Client: My target is ribose-5-phosphate isomerase B from Actinomycetota: MRIAIAADHNGFALKSLLRSELSAAGHEVSDLGSHTAEEVDYPALCVEVCARVRDGRAERGIVLGGSGLGETIACNKLPGIRAGLCHDVWTAEISRGNNDSNVLVLPAKRLTDDQAREIVAGWLGTSFKGGKHARRVAQIAALEQGG

The starting design is a 68-residue minibinder: NRLLKAYKQGLAKLREDLPAFKAKVEKYKADPGKEDEAEAEEFIVLFAEAGIRELEIKVALYEKLAAQ

Folding the sequences together gives this model.
Amino acid sequence: MRIAIAADHNGFALKSLLRSELSAAGHEVSDLGSHTAEEVDYPALCVEVCARVRDGRAERGIVLGGSGLGETIACNKLPGIRAGLCHDVWTAEISRGNNDSNVLVLPAKRLTDDQAREIVAGWLGTSFKGGKHARRVAQIAALEQGG
Amino acid sequence: NRLLKAYKQGLAKLREDLPAFKAKVEKYKADPGKEDEAEAEEFIVLFAEAGIRELEIKVALYEKLAAQ
Repeated sequence: MRIAIAADHNGFALKSLLRSELSAAGHEVSDLGSHTAEEVDYPALCVEVCARVRDGRAERGIVLGGSGLGETIACNKLPGIRAGLCHDVWTAEISRGNNDSNVLVLPAKRLTDDQAREIVAGWLGTSFKGGKHARRVAQIAALEQGG
Repeated sequence: NRLLKAYKQGLAKLREDLPAFKAKVEKYKADPGKEDEAEAEEFIVLFAEAGIRELEIKVALYEKLAAQ
């Protein structure tokens, strides 16, 4: 699968781990930054990831921050993006299964490496349920059309 | 179309590589000094299997649309 990934300084190390393991698994991973552990502002990173998802260069985006709250807000401002902030496998499964999320946001300051790996596996491995959930996702998309 | 071609290529790559990842898991599990490597490789298997499942769905959908 084609995956775009980015992190600010809080998520830099976890991004490097996930990028390495996703690439080793045979996914095509585009690392959009940051490329150092230096402090950076996250909104531009969110825009870069979301652009790859919106224009079809990536099927999925992953964004890592400290809490992930700001990144979730920023990503969800962008039309066609459904960003899910996930703290555990249960939220990852709901985010994919019910919400058809196309961007995963990880709160790097709240996760161990193993917790993050489990969330990513659950998120990538859960299929969208469709049905009533597709109707609700379409209603969310209509809000982007100015209602 | 371009998206269908990309999905098929990604799917073929993941399917081709998956048996080797599974073999690595078994190799590392048999080595008492390789528990961390075994765990990491188990996640690599899960990531690959997740990708296969999602791309199979995408391929089936886009082939059905192209047939119309």

What does the site look like?

Consultant: It is mostly helical. Target residues L22, A25, V120, A121 and L124 form a nonpolar patch, bordered by charged residues including E21, E59, R60, R96, D114 and R117. The binder lays its second helix across this surface, with its first helix touching the edge. Nothing here comes from an assay: the structures and all effects on binding are a model's predictions. Each round is compared with the running best, initially the starting design.

Client: What does F43L, in the binder's second helix, do?

Consultant: It is predicted to diminish binding sharply. F43 rests against the target's R117 and E118, and with leucine the binder has no reliable placement. A broad ring probably covers the carbon stems of those long side chains better than a smaller, branched group.

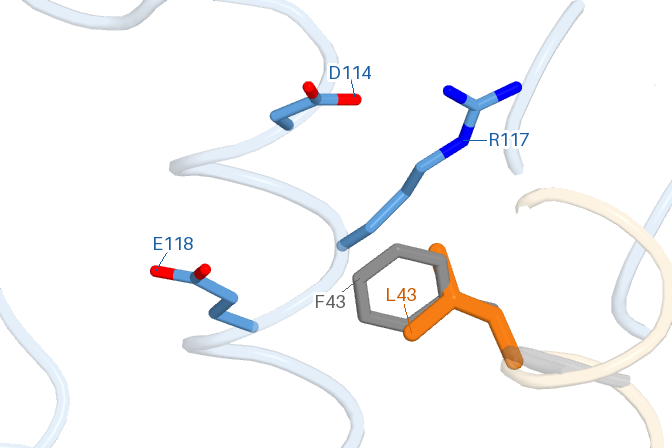
F43L is overlaid on the earlier pose near target D114, R117 and E118, with the old side chain gray, the new one orange and target residues blue. Throughout, dashed lines are the polar contacts of just the one model drawn; the description keeps to bonds found in a majority of the models.

Client: What about F47W with A48Y, further along that helix?

Consultant: The pair is expected to reduce affinity greatly. F47 nestles among target E21, L22, R117, V120 and A121 and makes a backbone hydrogen bond to H27, while A48 only grazes target A25 and H27. The variant's position is uncertain. Both replacements add bulk, so crowding is plausible, but their effects cannot be separated.

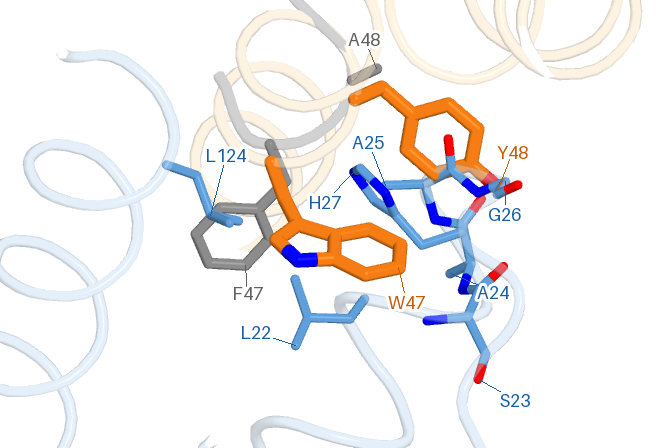
F47W and A48Y are laid onto the earlier pose beside target L22, A25, H27 and L124.

Client: And A48S alone?

Consultant: Serine is predicted to diminish binding. Alanine's light touch on target A25 and H27 gives way to a complex with no dependable arrangement. The added hydroxyl may sit where it sheds water without finding a partner.

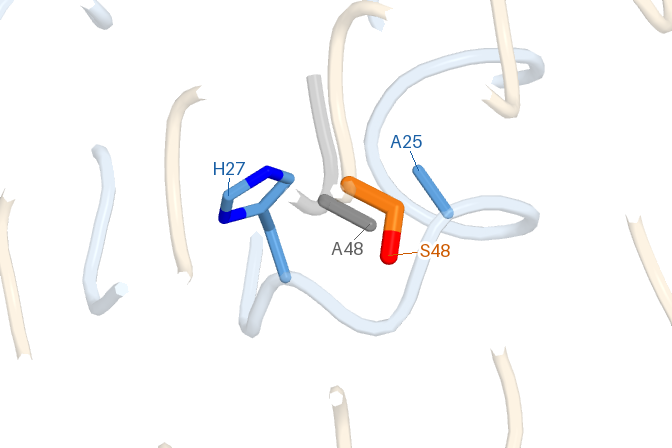
A48S is shown with target A25 and H27.

Client: How does F47I fare?

Consultant: It is expected to reduce affinity by a wide margin. The original ring spans two target helices, from L22 to V120 and A121, and no convincing fit emerges with isoleucine. Being hydrophobic is apparently insufficient here without phenylalanine's reach and flat shape.

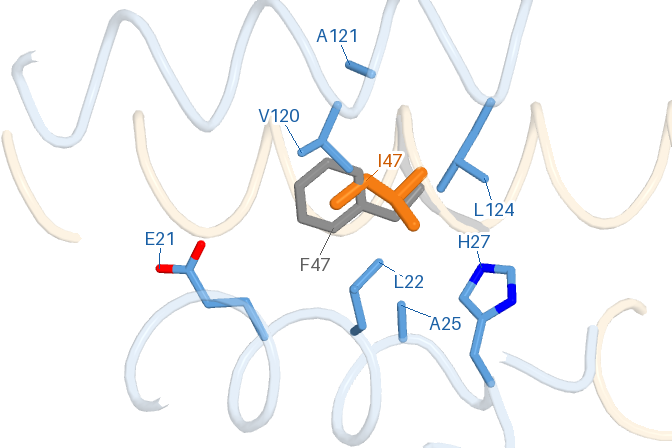
F47I is superimposed on the earlier pose among target E21, L22, V120 and A121.

Client: What happens with A50L, a turn further on?

Consultant: This replacement is predicted to diminish binding severely. A50 lies against target L124, whereas the leucine variant cannot be placed with confidence. A methyl group probably fills the available space, and a longer side chain may hold the helices apart.

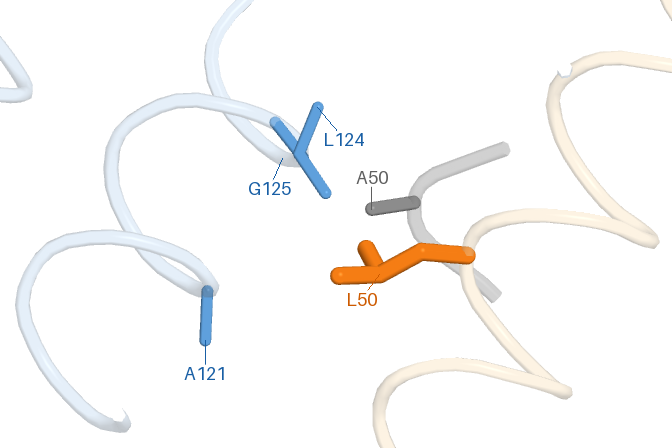
A50L appears beside target A121, L124 and G125.

Client: Suppose A6G is combined with F47K?

Consultant: Together they are expected to reduce affinity steeply. A6, in the first helix, scarcely reaches target R2, while F47 occupies the nonpolar patch. The new contacts are unclear. Burying lysine's charge is the likelier problem, though glycine could also loosen the first helix.

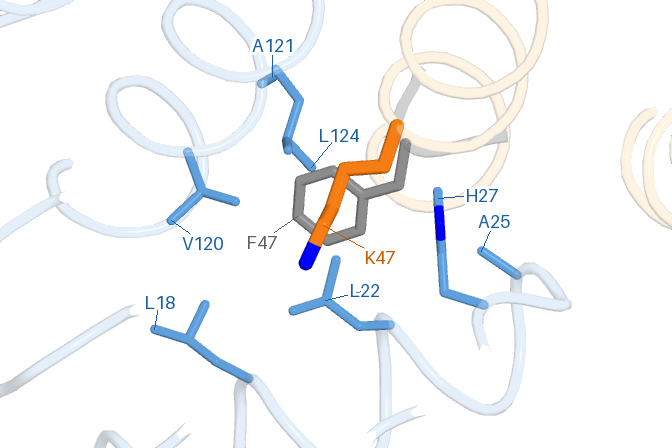
F47K is mapped onto the earlier pose near target L18, L22, V120 and L124.

Client: What about K13H, in the first helix?

Consultant: It is predicted to diminish binding greatly. K13 only brushes target G26, yet the histidine variant has no trustworthy bound position. The contacts do not explain so large an effect.

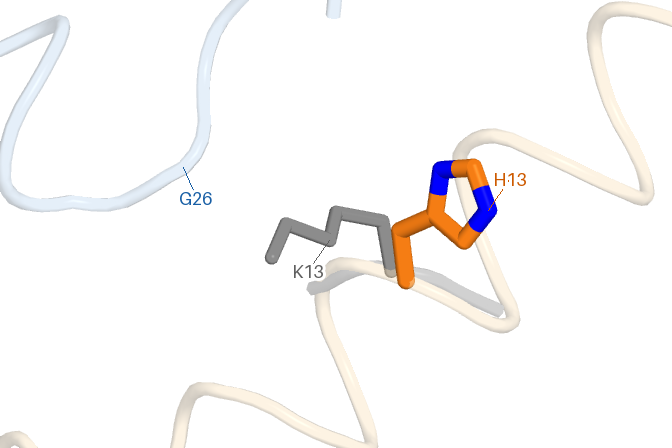
K13H is overlaid on the earlier pose next to target G26.

Client: And the round with Y7F and F43N?

Consultant: That combination is expected to reduce affinity drastically. Y7 leans on target E59, and F43 on target R117 and E118; afterward, the placement is unresolved. Trading the ring at 43 for a small polar amide could account for this, as F43L suggests, but losing the hydroxyl at 7 may contribute.

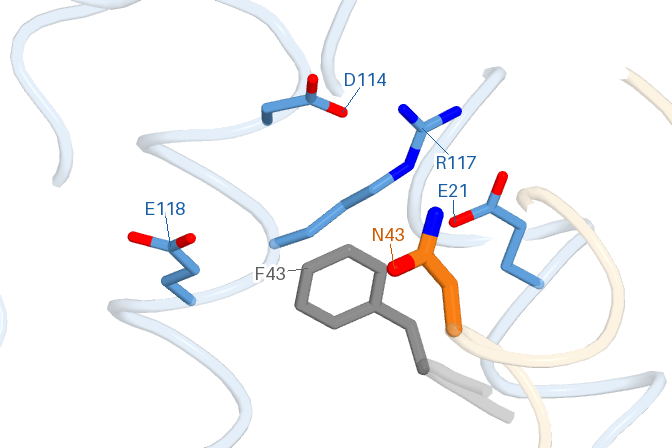
F43N is shown with target E21, D114, R117 and E118.

Client: What comes of L14P with G51Y?

Consultant: The two are predicted to diminish binding. L14 meets target G26 and H27, while proline keeps no consistent contact. In the second helix, Y51 presses against target M1 and H27, which glycine hardly reaches. Binder K58 gains a salt bridge to target E59, but Y7 loses target E59, F21 loses target A24, and E54 loses its bridge to target R96. The tyrosine may shift the binder, or proline may distort its helix.

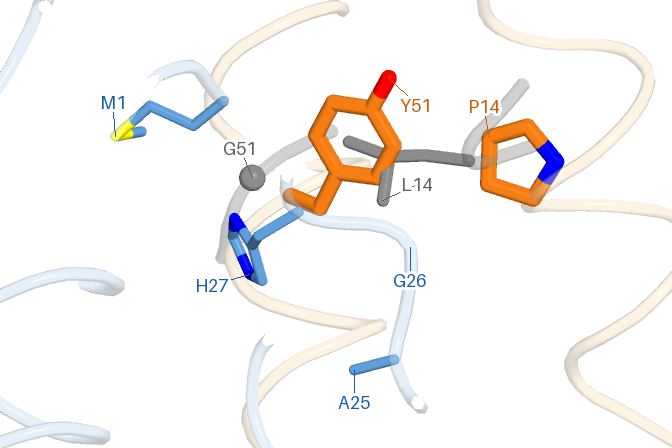
G51Y and L14P appear with target M1, A25, G26 and H27.

Client: How about F21Y, in the first helix?

Consultant: Tyrosine here is expected to reduce affinity. F21 covers target A24 and A25; Y21 keeps A25 and hydrogen-bonds to the backbone of A24. Elsewhere, binder L55 leaves target M1, and binder K58 moves away from the like-charged target R60. The new bond may not repay the lost packing and the cost of stripping water from the hydroxyl.

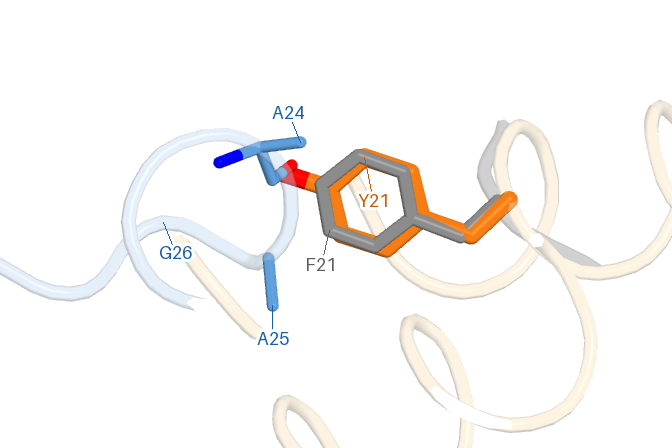
F21Y is drawn beside target A24, A25 and G26.

Client: What does I44S do?

Consultant: It is predicted to diminish binding heavily. From the second helix, I44 fits against target E21, A24 and A25, and serine leaves no well-defined complex. Such a small polar group presumably cannot supply the nonpolar surface that covers the two alanines.

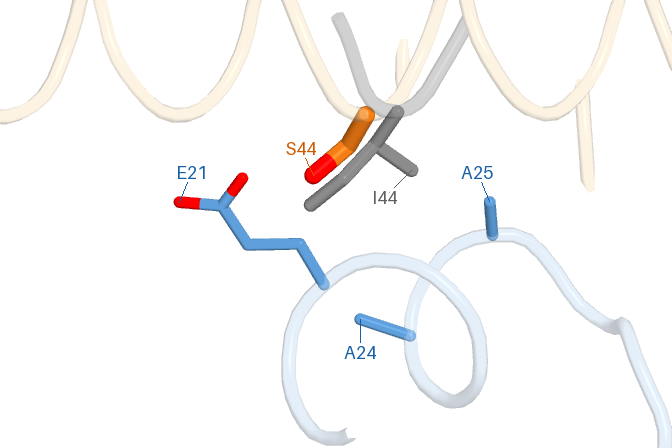
I44S is shown with target E21, A24 and A25.

Client: And F47R?

Consultant: Arginine is expected to reduce affinity sharply. No credible arrangement replaces the ring's contacts with target L22, V120 and A121. Arginine has length and a flat tip, but its charge probably suits this greasy patch poorly.

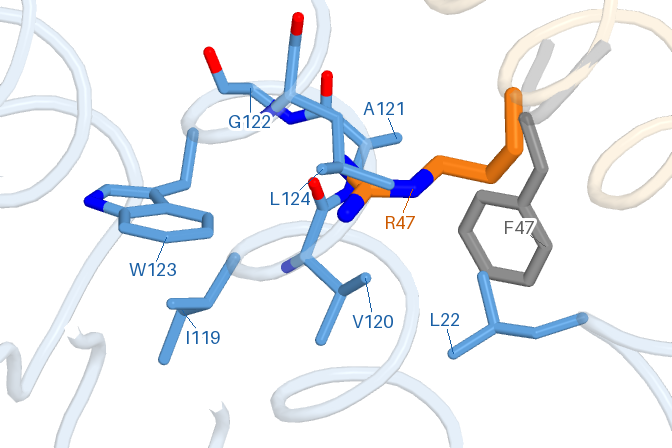
F47R is laid onto the earlier pose among target L22, V120, A121 and L124.

Client: What about A48L?

Consultant: Leucine is predicted to diminish binding severely. Where alanine skims target A25 and H27, the larger residue leaves the binder's position in doubt. Together with the milder loss for serine, this suggests a tight space. A residue with little contact does not necessarily have room to grow.

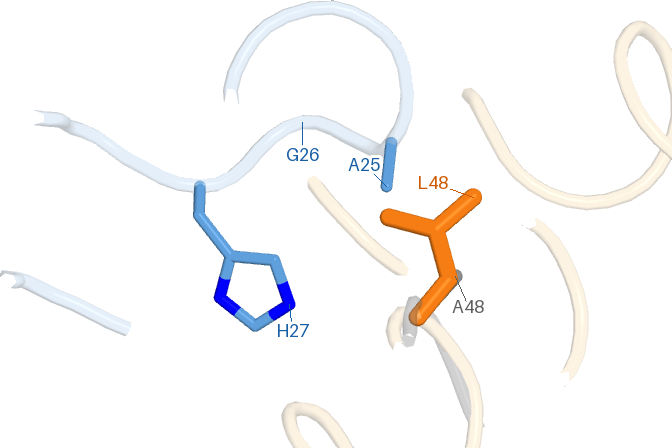
A48L is superimposed on the earlier pose by target A25, G26 and H27.

Client: What if L46Y accompanies A48L?

Consultant: This pair is expected to reduce affinity greatly too. L46 sits against target A121 and A48 near target A25 and H27, but the variant's contacts cannot be assigned. A48L alone already brings a large predicted loss, so we learn only that tyrosine does not rescue it.

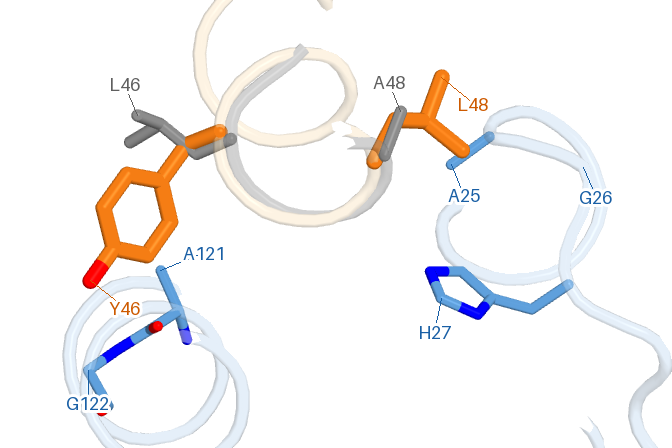
L46Y and A48L are overlaid on the earlier pose near target A25, H27 and A121.

Client: How does I57A, later in the second helix, fare?

Consultant: It is predicted to boost binding, and becomes the running best. Both side chains only graze target S127. Binder A50 gains contact with target A121, while F21 loses target A24. Alanine favors helices and may let this one settle differently, though the local contact offers no explanation.

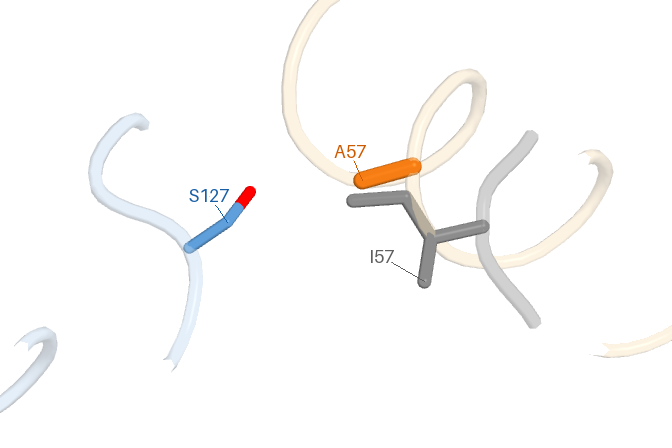
I57A appears next to target S127.

Client: With I57A carried forward, what do F21A and E54W do?

Consultant: They are expected to reduce affinity drastically. F21 touches target A25, while E54 lies against target M1, forms salt bridges with R60 and R96, and hydrogen-bonds to S127. The variant finds no secure placement. Putting a bulky neutral ring between those arginines is probably costly, although the loss of F21's packing may matter too.

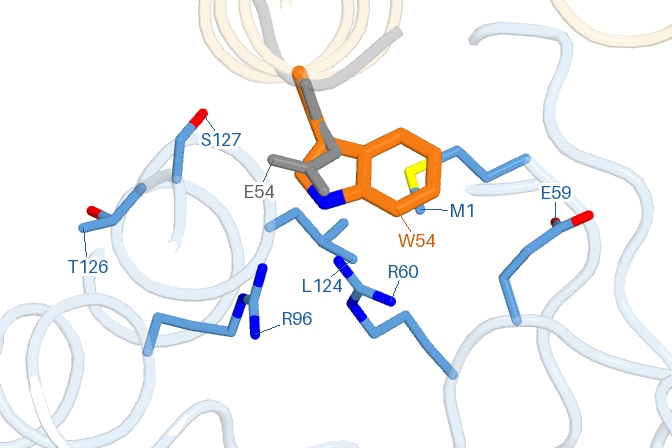
E54W is mapped onto the earlier pose among target M1, R60, R96 and S127.

Client: What about L14P with A40S?

Consultant: This combination is predicted to boost binding, and both replacements join I57A in the running best. A40, in the second helix, hardly reaches target E21 and R117, whereas serine hydrogen-bonds to E21. Proline gives up L14's contact with target G26. Binder A50 loses target A121, L55 loses target M1, and K58 no longer sits near the like-charged target R60. The new hydrogen bond is a plausible cause, but neither replacement is tested alone, and L14P also appears in a losing pair.

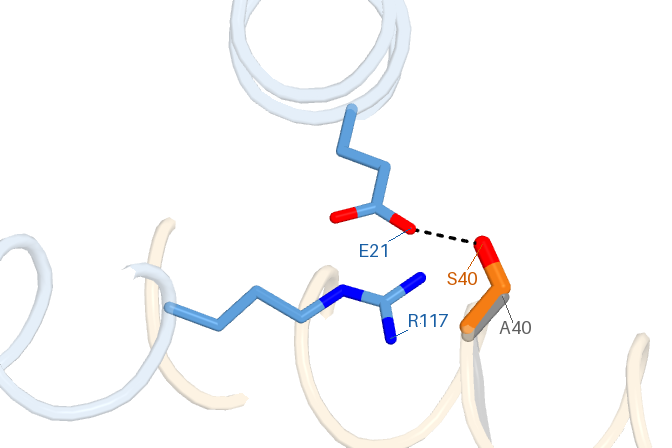
A40S is shown with target E21 and R117.

Client: And E39K with E54D, at opposite ends of the second helix's contact face?

Consultant: They are expected to enhance affinity, so both enter the running best. E39 faces another acid, target D114, while K39 lies against it and forms a salt bridge. The shorter D54 retains target M1 and the bridge to R60, but loses the links to R96 and S127 and sits near acidic E59. Turning repulsion into attraction at 39 seems the likelier benefit, though this round does not isolate it.

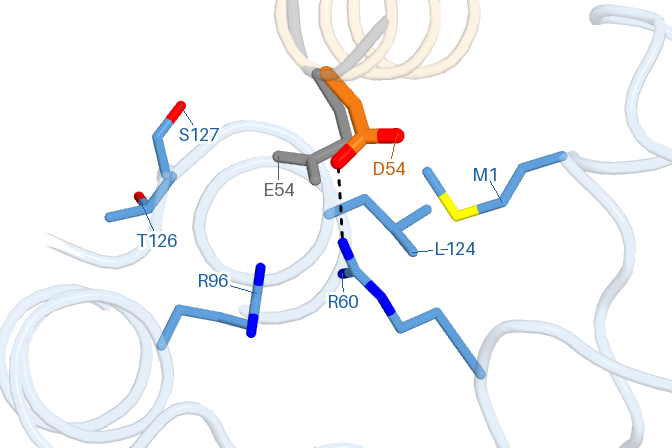
E54D is drawn with target M1, R60, R96 and S127.

Client: What happens with I44M and F47S?

Consultant: The pair is predicted to diminish binding steeply, and the running best stands. I44 covers target E21, A24 and A25, and F47 reaches across to target V120 and A121; with both replaced, the bound arrangement is unreliable. Serine probably leaves a hollow where the ring sits, and methionine's own effect is unknown.

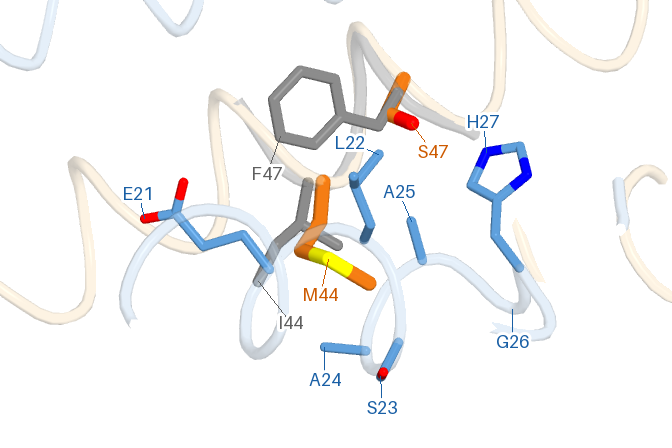
F47S and I44M are laid onto the earlier pose near target E21, L22, A24, A25 and H27.

Client: Which design comes out best overall?

Consultant: The one carrying L14P, E39K, A40S, E54D and I57A. Together these are expected to enhance affinity greatly over the start, and the interface is modelled with confidence. Its sequence is: NRLLKAYKQGLAKPREDLPAFKAKVEKYKADPGKEDEAKSEEFIVLFAEAGIRDLEAKVALYEKLAAQ

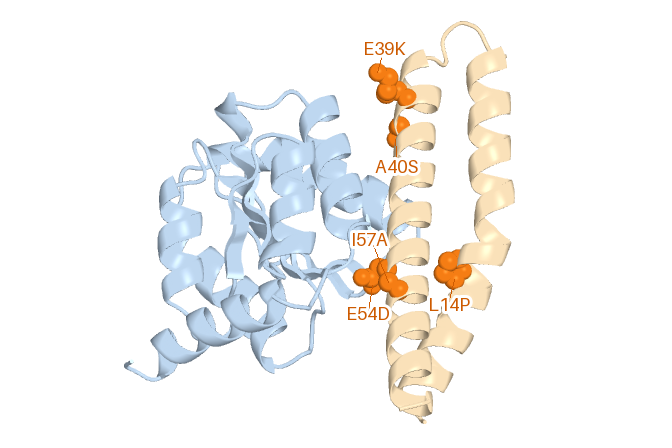
The whole final complex is shown with the target pale blue, the binder pale orange and side chains that differ from the start as orange spheres.

Client: So what does this target want from a binder?

Consultant: The predictions favor a helix with a closely fitted nonpolar center. That means phenylalanine at binder position 47 among target L22, V120 and A121, another at 43 over target R117 and E118, and isoleucine at 44 against target A24 and A25. Small alanines suit 48 and 50, and phenylalanine is preferred to tyrosine at 21 in the first helix.

Around that center, they favor complementary polar groups: lysine at 39 for target D114, serine at 40 for target E21, and an acid at 54 for target R60, although the support for each comes from paired replacements. In the best design, binder K58 also pairs with target E59, and binder R53 hydrogen-bonds to the backbone of target G125. Alanine is preferred to isoleucine at 57.

They disfavor charged or smaller side chains at 47, smaller ones at 43, serine at 44 or 48, and added bulk at 48 or 50. Histidine at 13 also fares poorly, for reasons the contacts do not reveal.